Editing a nanobody against a hydrogenase expression/formation protein

A surface that mixes exposed backbone, greasy side chains and charged groups poses a chemical problem: a binder must displace water while replacing the hydrogen bonds that water supplied. Here that surface belonged to a hydrogenase expression/formation protein from Mesorhizobium, and the binder was a nanobody. All structures and binding effects were computed, and only experiments could confirm them.

Target sequence: MPSYLVRVLREQMRLPIVDEASIDTFLAPAADKAEHAILFFTGDPALRPEADDVAVVLPELLRAFPGRVRGAIVLRAAEDKLKPRFNVVVMPSLVVTRGAQPLGVIGKIRDWSEYMEKIGNWLSADAPVMAASGGSKVEITHAGNQIAR

Starting nanobody: QVQLQESGGGLVQAGGSLRLSCAASGNDFDKYVFGWYRQAPGKERELVASISDDGDTLYADSVKGRFTISRDNAKNTVYLQMNSLKPEDTAVYYCAAYDDDVLDNYNTWLSDSVYWGQGTQVTVSS

Numbering ran sequentially along each chain, without an antibody scheme. Initially, the binder's CDR2 loop lay against target K83, P84 and V89, with acidic side chains reaching target R48 and K108. CDR3 hydrogen-bonded to a target strand at V105 and G107. Each step edited the current lead and was compared with it.

Step 1 tried G55D/D56T/D104Q. In CDR2, G55 grazed target R48 and D56 formed a salt bridge with it; in CDR3, D104 hydrogen-bonded to target W122. The predicted effect was strongly negative, with no reliable binding pose. Disturbing two polar links may have been responsible, though the edits could not be separated.

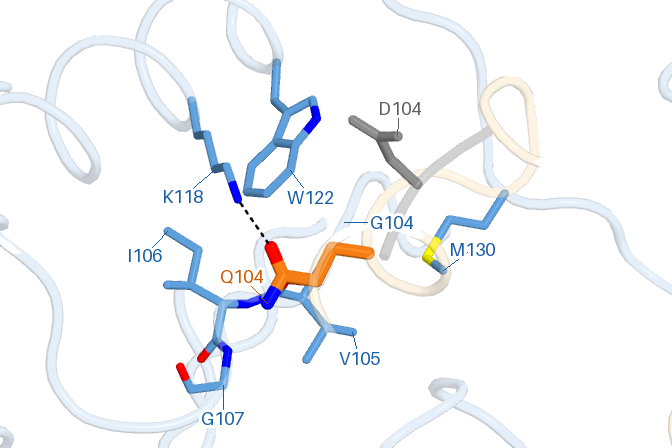
D104Q near target K118 and W122, with the old side chain gray, the new one orange and target residues blue. These views use one predicted model apiece and draw its polar contacts as dashes; only those that persist from model to model count as bonds in the text.

Step 2 introduced D54E/N105P/N107G. Binder D54 paired with target K108, N105 hydrogen-bonded to the backbone of target V129, and N107 brushed target K118. Predicted binding was weaker. The glutamate switched to target R48, while proline rested against target W122 and P128. Lacking a hydrogen-bond donor, proline could not keep the V129 link, one plausible cost.

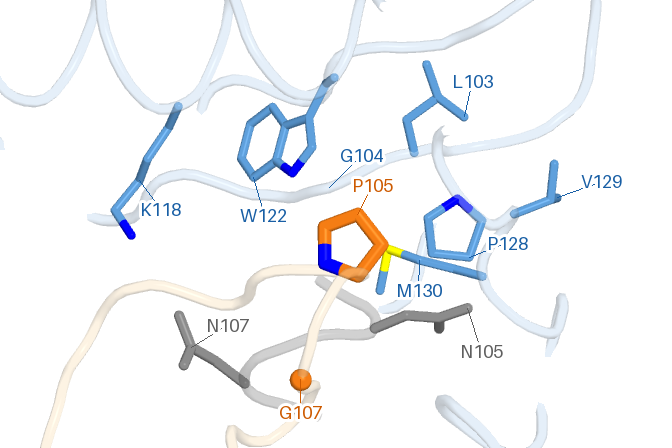
N105P/N107G near target W122, P128 and V129.

Step 3 made L58I/W109P. Binder L58 sat against target K83, P84 and V89, whereas W109 in CDR3 had no lasting contact. The pair was computed to be highly unfavorable and yielded no dependable pose. Proline restricts the backbone, so it may have distorted CDR3 even from outside the interface.

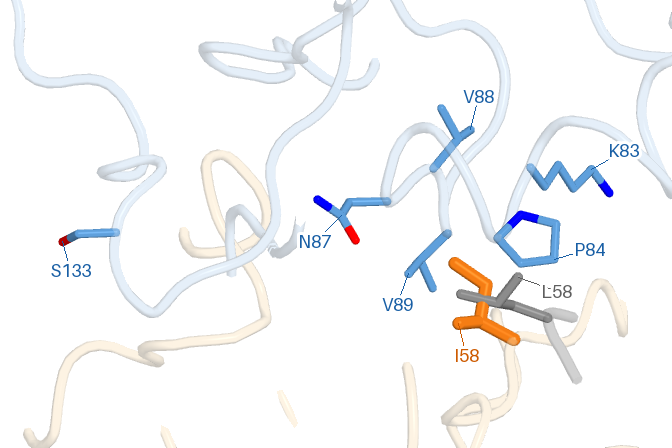
L58I beside target K83, P84 and V89.

Step 4 tested V33L/L103Y. V33 in CDR1 only skimmed target V89 and V90, and binder L103 made a backbone hydrogen bond with target V105. Predicted binding was stronger, and this became the current lead. In a shifted pose, L33 reached target V90, while Y103 kept the backbone bond, leaned on target V105 and hydrogen-bonded to the backbone of target N87. Binder D101 also gained a salt bridge with target K108. Either larger side chain could have improved the fit.

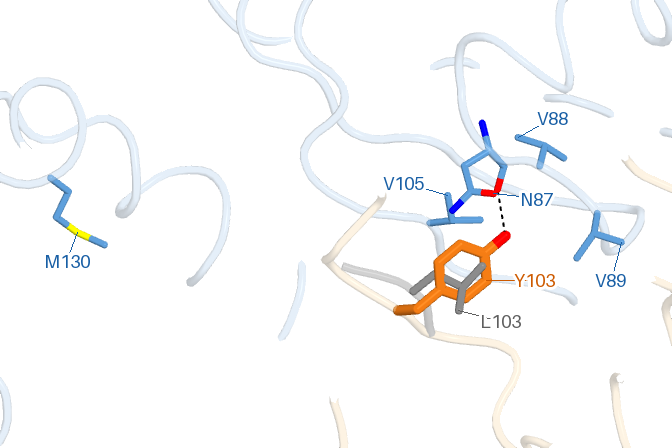
L103Y near target N87 and V105.

Step 5 brought S50V/D101H. S50 in CDR2 lightly touched target V89; D101 in CDR3 bonded to the backbone of target G107 and paired with target K108 and R110. Predicted binding was essentially unchanged, so the lead stayed. Histidine kept the backbone bond without the salt bridges, and valine met target V89. Either those bridges contributed little or other contacts compensated.

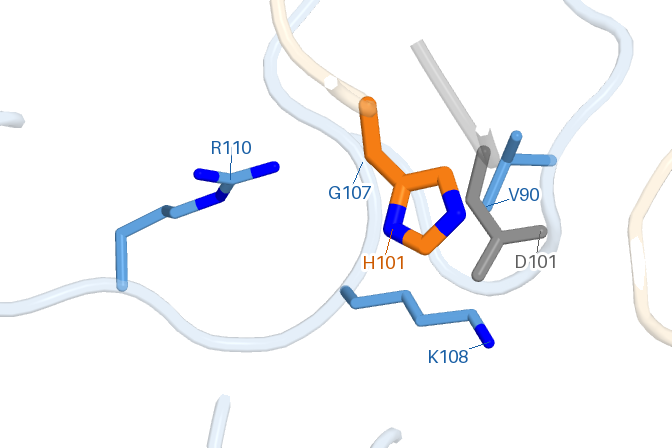
D101H beside target G107, K108 and R110.

Step 6 tried Y103E/D104E, where binder Y103 had engaged target N87 and V105, and D104 had rested on target W122. The predicted effect was severely negative, leaving no credible pose. A carboxylate beside a valine would be costly to strip of water, which may explain part of the loss.

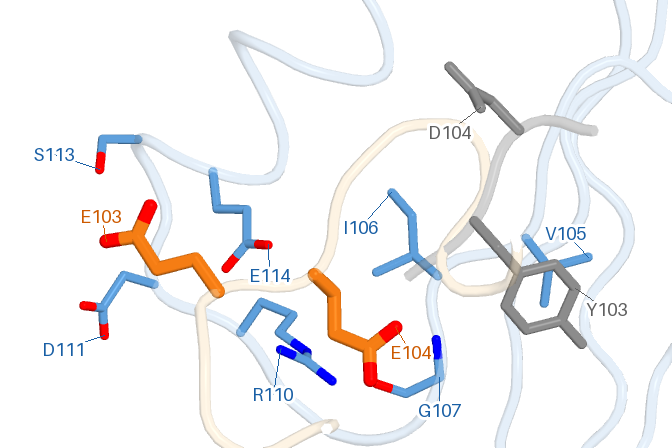
Y103E/D104E overlaid on the earlier pose, near target V105, I106 and R110.

Step 7 combined L33Y/L58E/D100N. Binder L33 touched target V90, L58 covered target K83, P84, N87 and V89, and D100 in CDR3 paired with target R110. Predicted binding was much weaker, and no pose could be trusted. Crowding at 33, charge against a greasy patch at 58 and a lost salt bridge at 100 were all possible causes.

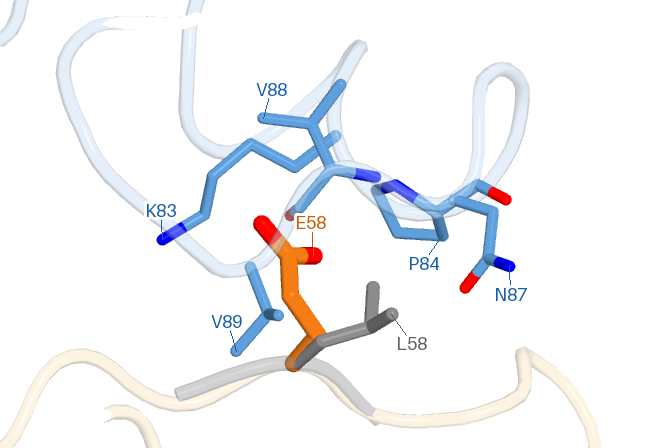
L58E overlaid on the earlier pose, near target K83, P84 and V89.

Step 8 made N105I/T108L in CDR3. Binder N105 now only grazed target N87, and T108 had no persistent partner. The pair was computed to be favorable and became the current lead. The pose shifted, and I105 lay across target N87 and the strand from P102 to V105, adding a backbone hydrogen bond with target L103. Binder L108 merely brushed target N87. The contacts pointed to isoleucine, a good strand former, although it was not tested alone.

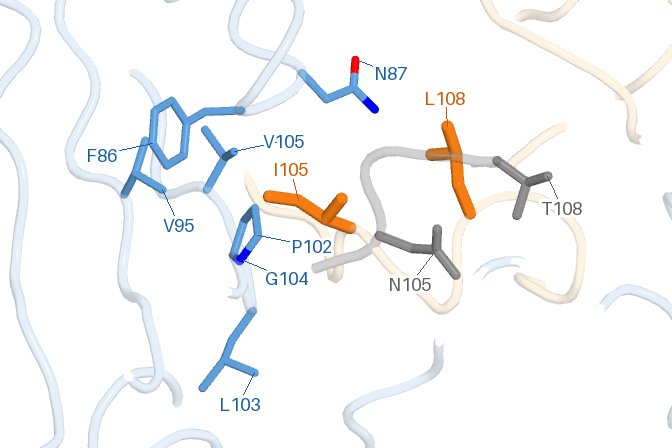
N105I/T108L with the old binder overlaid on the new pose, near target N87 and P102 to V105.

Step 9 tested S50Q/N107S. Binder S50 rested against target V89, while N107 made no regular contact. The predicted effect was negative. Glutamine still met target V89 and serine grazed target V138, but binder L58 traded target N87 for V88, and framework E44 approached the like-charged target E139. These small changes did not clearly explain the decline.

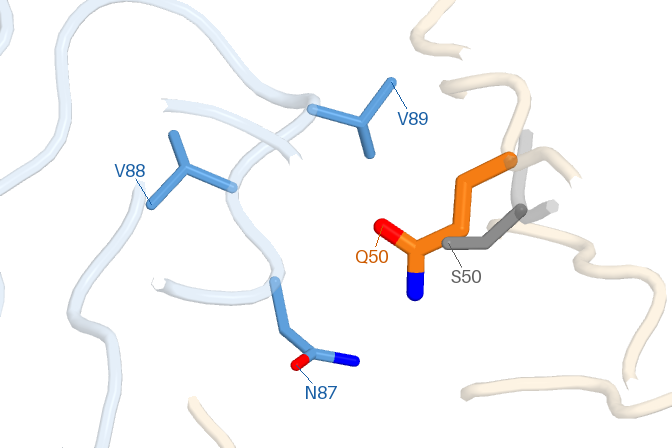
S50Q near target N87, V88 and V89.

Step 10 introduced I51V/Y103F/L110G. I51 in CDR2 skimmed target V89, Y103 hydrogen-bonded to target N87 and V105, and L110 in CDR3 had no stable contact. Predicted binding was far weaker. Phenylalanine kept the V105 bond but lacked a hydroxyl for N87, and binder S52 left target V89 and V90. Trimming positions 51 and 110 might equally have loosened the loops.

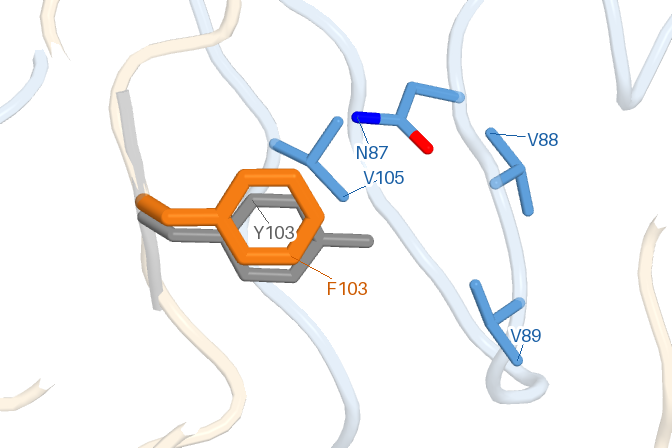
Y103F between target N87 and V105.

Step 11 tried I51P/Y103D, again replacing the binder's light touch on target V89 and its tyrosine at target N87 and V105. This was computed to be very unfavorable, with no convincing pose. As in step 6, an acid at 103 probably suited its surroundings poorly, though proline could also have disrupted CDR2.

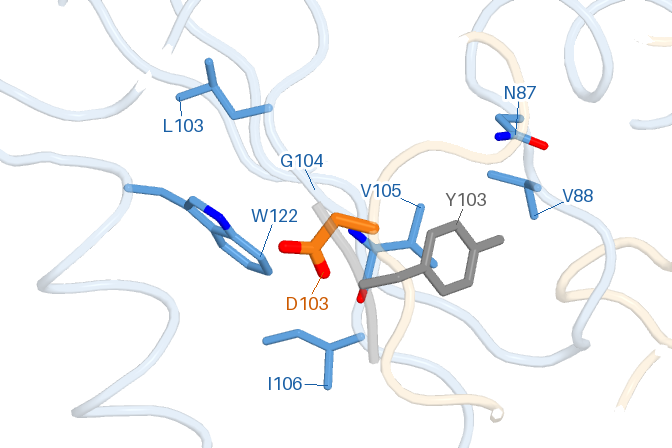
Y103D overlaid on the earlier pose, near target N87 and V105.

Step 12 combined D101Y/N107G/W109P. Binder D101 held target G107, K108 and R110; neither N107 nor W109 had a steady partner. The predicted effect was strongly negative. Tyrosine kept the backbone bond but no salt bridges, and in the shifted pose binder D104 lost its hydrogen bond to target W122. N107G and W109P had each accompanied an earlier loss, suggesting that they disturbed the shape of CDR3.

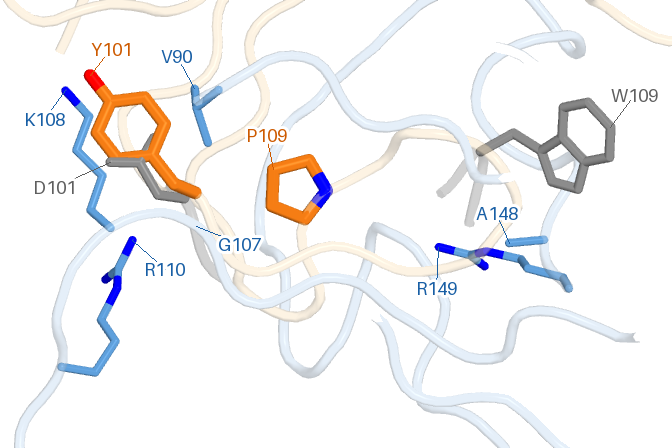
D101Y/W109P with target V90, G107, K108 and R110.

Step 13 made L58W/Y106F. Binder L58 covered the patch around target P84 and V89, and Y106 in CDR3 touched target M130. Predicted binding was much weaker. Tryptophan reached target D80 but abandoned target N87 and V89, while phenylalanine moved to target Q101. Binder S52 and T57 also lost contacts, as though the large ring had displaced CDR2.

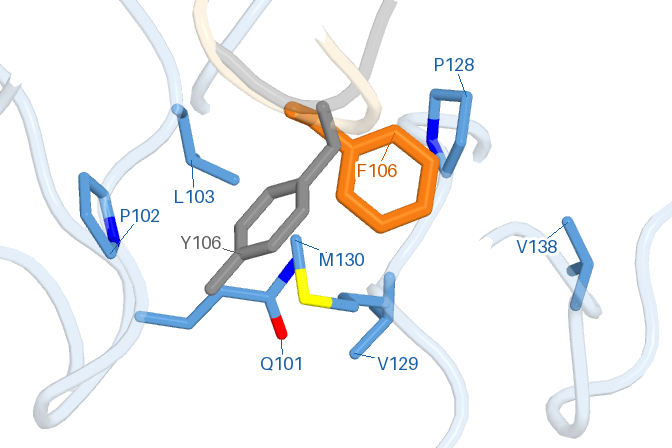
Y106F near target Q101, P128 and M130.

Step 14 tested G55D/Y103L/I105F. Binder G55 had no lasting contact, Y103 engaged target N87 and V105, and I105 lay along the target strand. The combination was computed to be highly unfavorable. Phenylalanine retained isoleucine's partners and leucine retained the V105 backbone bond, but the pose shifted and binder S52 left target V89 and V90. G55D, shared with step 1, may have strained a turn that needed glycine's flexibility.

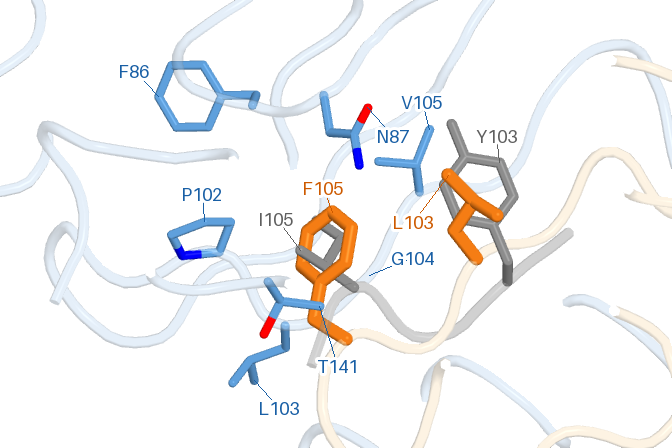
I105F/Y103L near target N87 and P102 to V105.

Step 15 brought S50P/T57I/L58F in CDR2. S50 touched target V89, the backbone of T57 bonded to target K83, and L58 covered the adjacent patch. The predicted effect was negative. Most contacts survived a shift in pose, with phenylalanine exchanging target N87 for V88. The contacts explained little, though proline or the bulkier ring might have strained the fit.

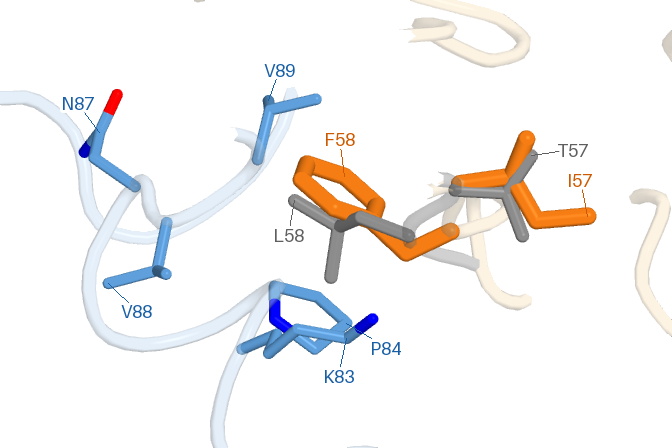
L58F/T57I beside target K83, P84 and V89.

Step 16 tried D56W/D104L/Y106M. Binder D56 paired with target R48, D104 hydrogen-bonded to target W122, and Y106 touched target M130. Predicted binding was far weaker, without a reliable pose. As in step 1, both aspartates were gone, suggesting that at least one provided a link that greasy bulk could not replace.

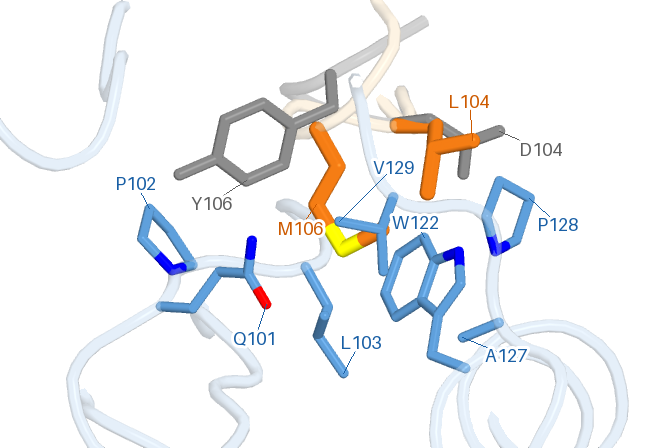
Y106M/D104L near target L103, W122 and P128.

Step 17 combined L58I/D101Y/Y103L. Binder L58 covered the patch at target P84, D101 paired with target K108 and R110, and Y103 bonded to target N87 and V105. The predicted effect was positive, making this the current lead. Isoleucine added target V88, and positions 101 and 103 kept their backbone bonds. As the pose shifted, framework Y37 hydrogen-bonded to target N87 and binder V102 reached target W122, apparently helping to offset the loss of every salt bridge to target K108. Each edit had appeared in a much poorer variant, so its effect evidently depended on the edits accompanying it.

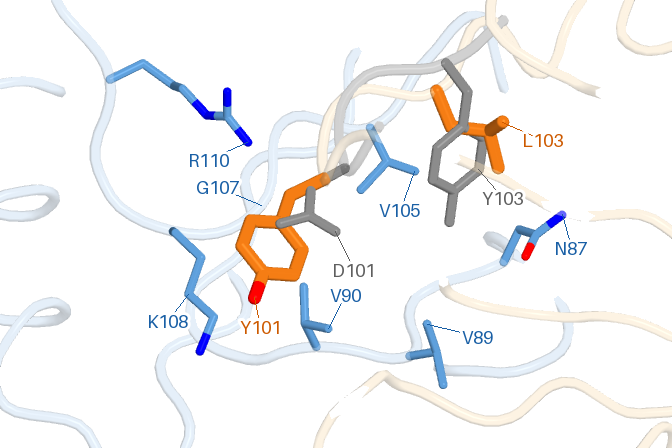
D101Y/Y103L near target V90, V105, G107 and K108.

Step 18 made S52Y/Y101Q. S52 in CDR2 touched target V89, and binder Y101 lay against target V90, G107 and K108. The pair was computed to be very unfavorable, and no dependable pose emerged. Since position 101 had accommodated aspartate, histidine and tyrosine, crowding at 52 was a reasonable suspect, though unproven.

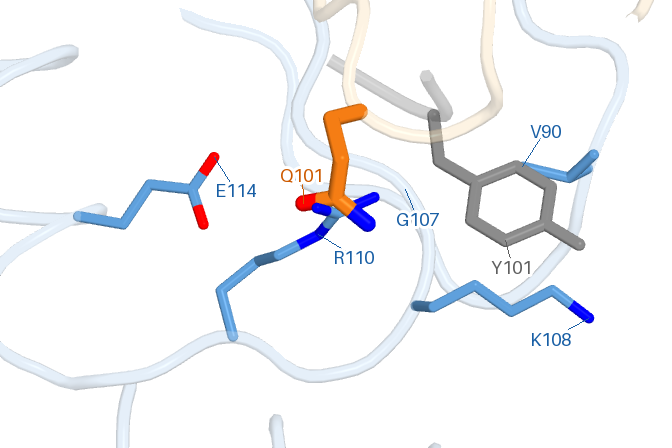
Y101Q overlaid on the earlier pose, near target V90, G107 and K108.

The best design came from step 17 and carried V33L/L58I/D101Y/N105I/T108L, with position 103 back at leucine. Its interface was modelled with confidence, and its predicted binding was far stronger than at the start.

Final nanobody: QVQLQESGGGLVQAGGSLRLSCAASGNDFDKYLFGWYRQAPGKERELVASISDDGDTIYADSVKGRFTISRDNAKNTVYLQMNSLKPEDTAVYYCAAYDDYVLDIYNLWLSDSVYWGQGTQVTVSS

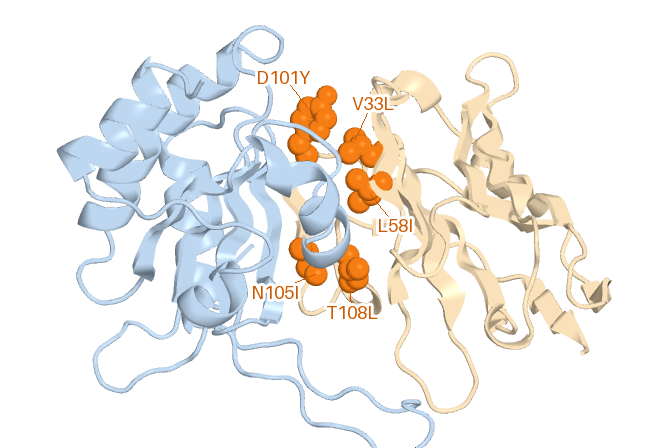
The final complex, with the target pale blue, the binder pale orange and side chains that differ from the start as orange spheres.

For this target, the predictions favored a CDR3 that paired with the exposed strand, with binder positions 101, 103, 105 and 106 making backbone hydrogen bonds to target G107, V105 and L103. The preferred side chains there included tyrosine at 101, leucine or tyrosine at 103 depending on context, and isoleucine at 105, with binder V102 against target W122. In CDR2, they favored leucine or isoleucine at 58 and small residues at 50 and 52 beside target V89. The retained polar links joined binder D56, D100, D104 and Y37 to target R48, R110, W122 and N87, respectively, while salt bridges to target K108 appeared dispensable.

The predictions argued against acids at binder positions 55, 58 and 103, aromatic rings at 52 and 58, prolines introduced into the loops, and replacement of D56 or D104. Because every step combined edits, these preferences remained inferences from combinations.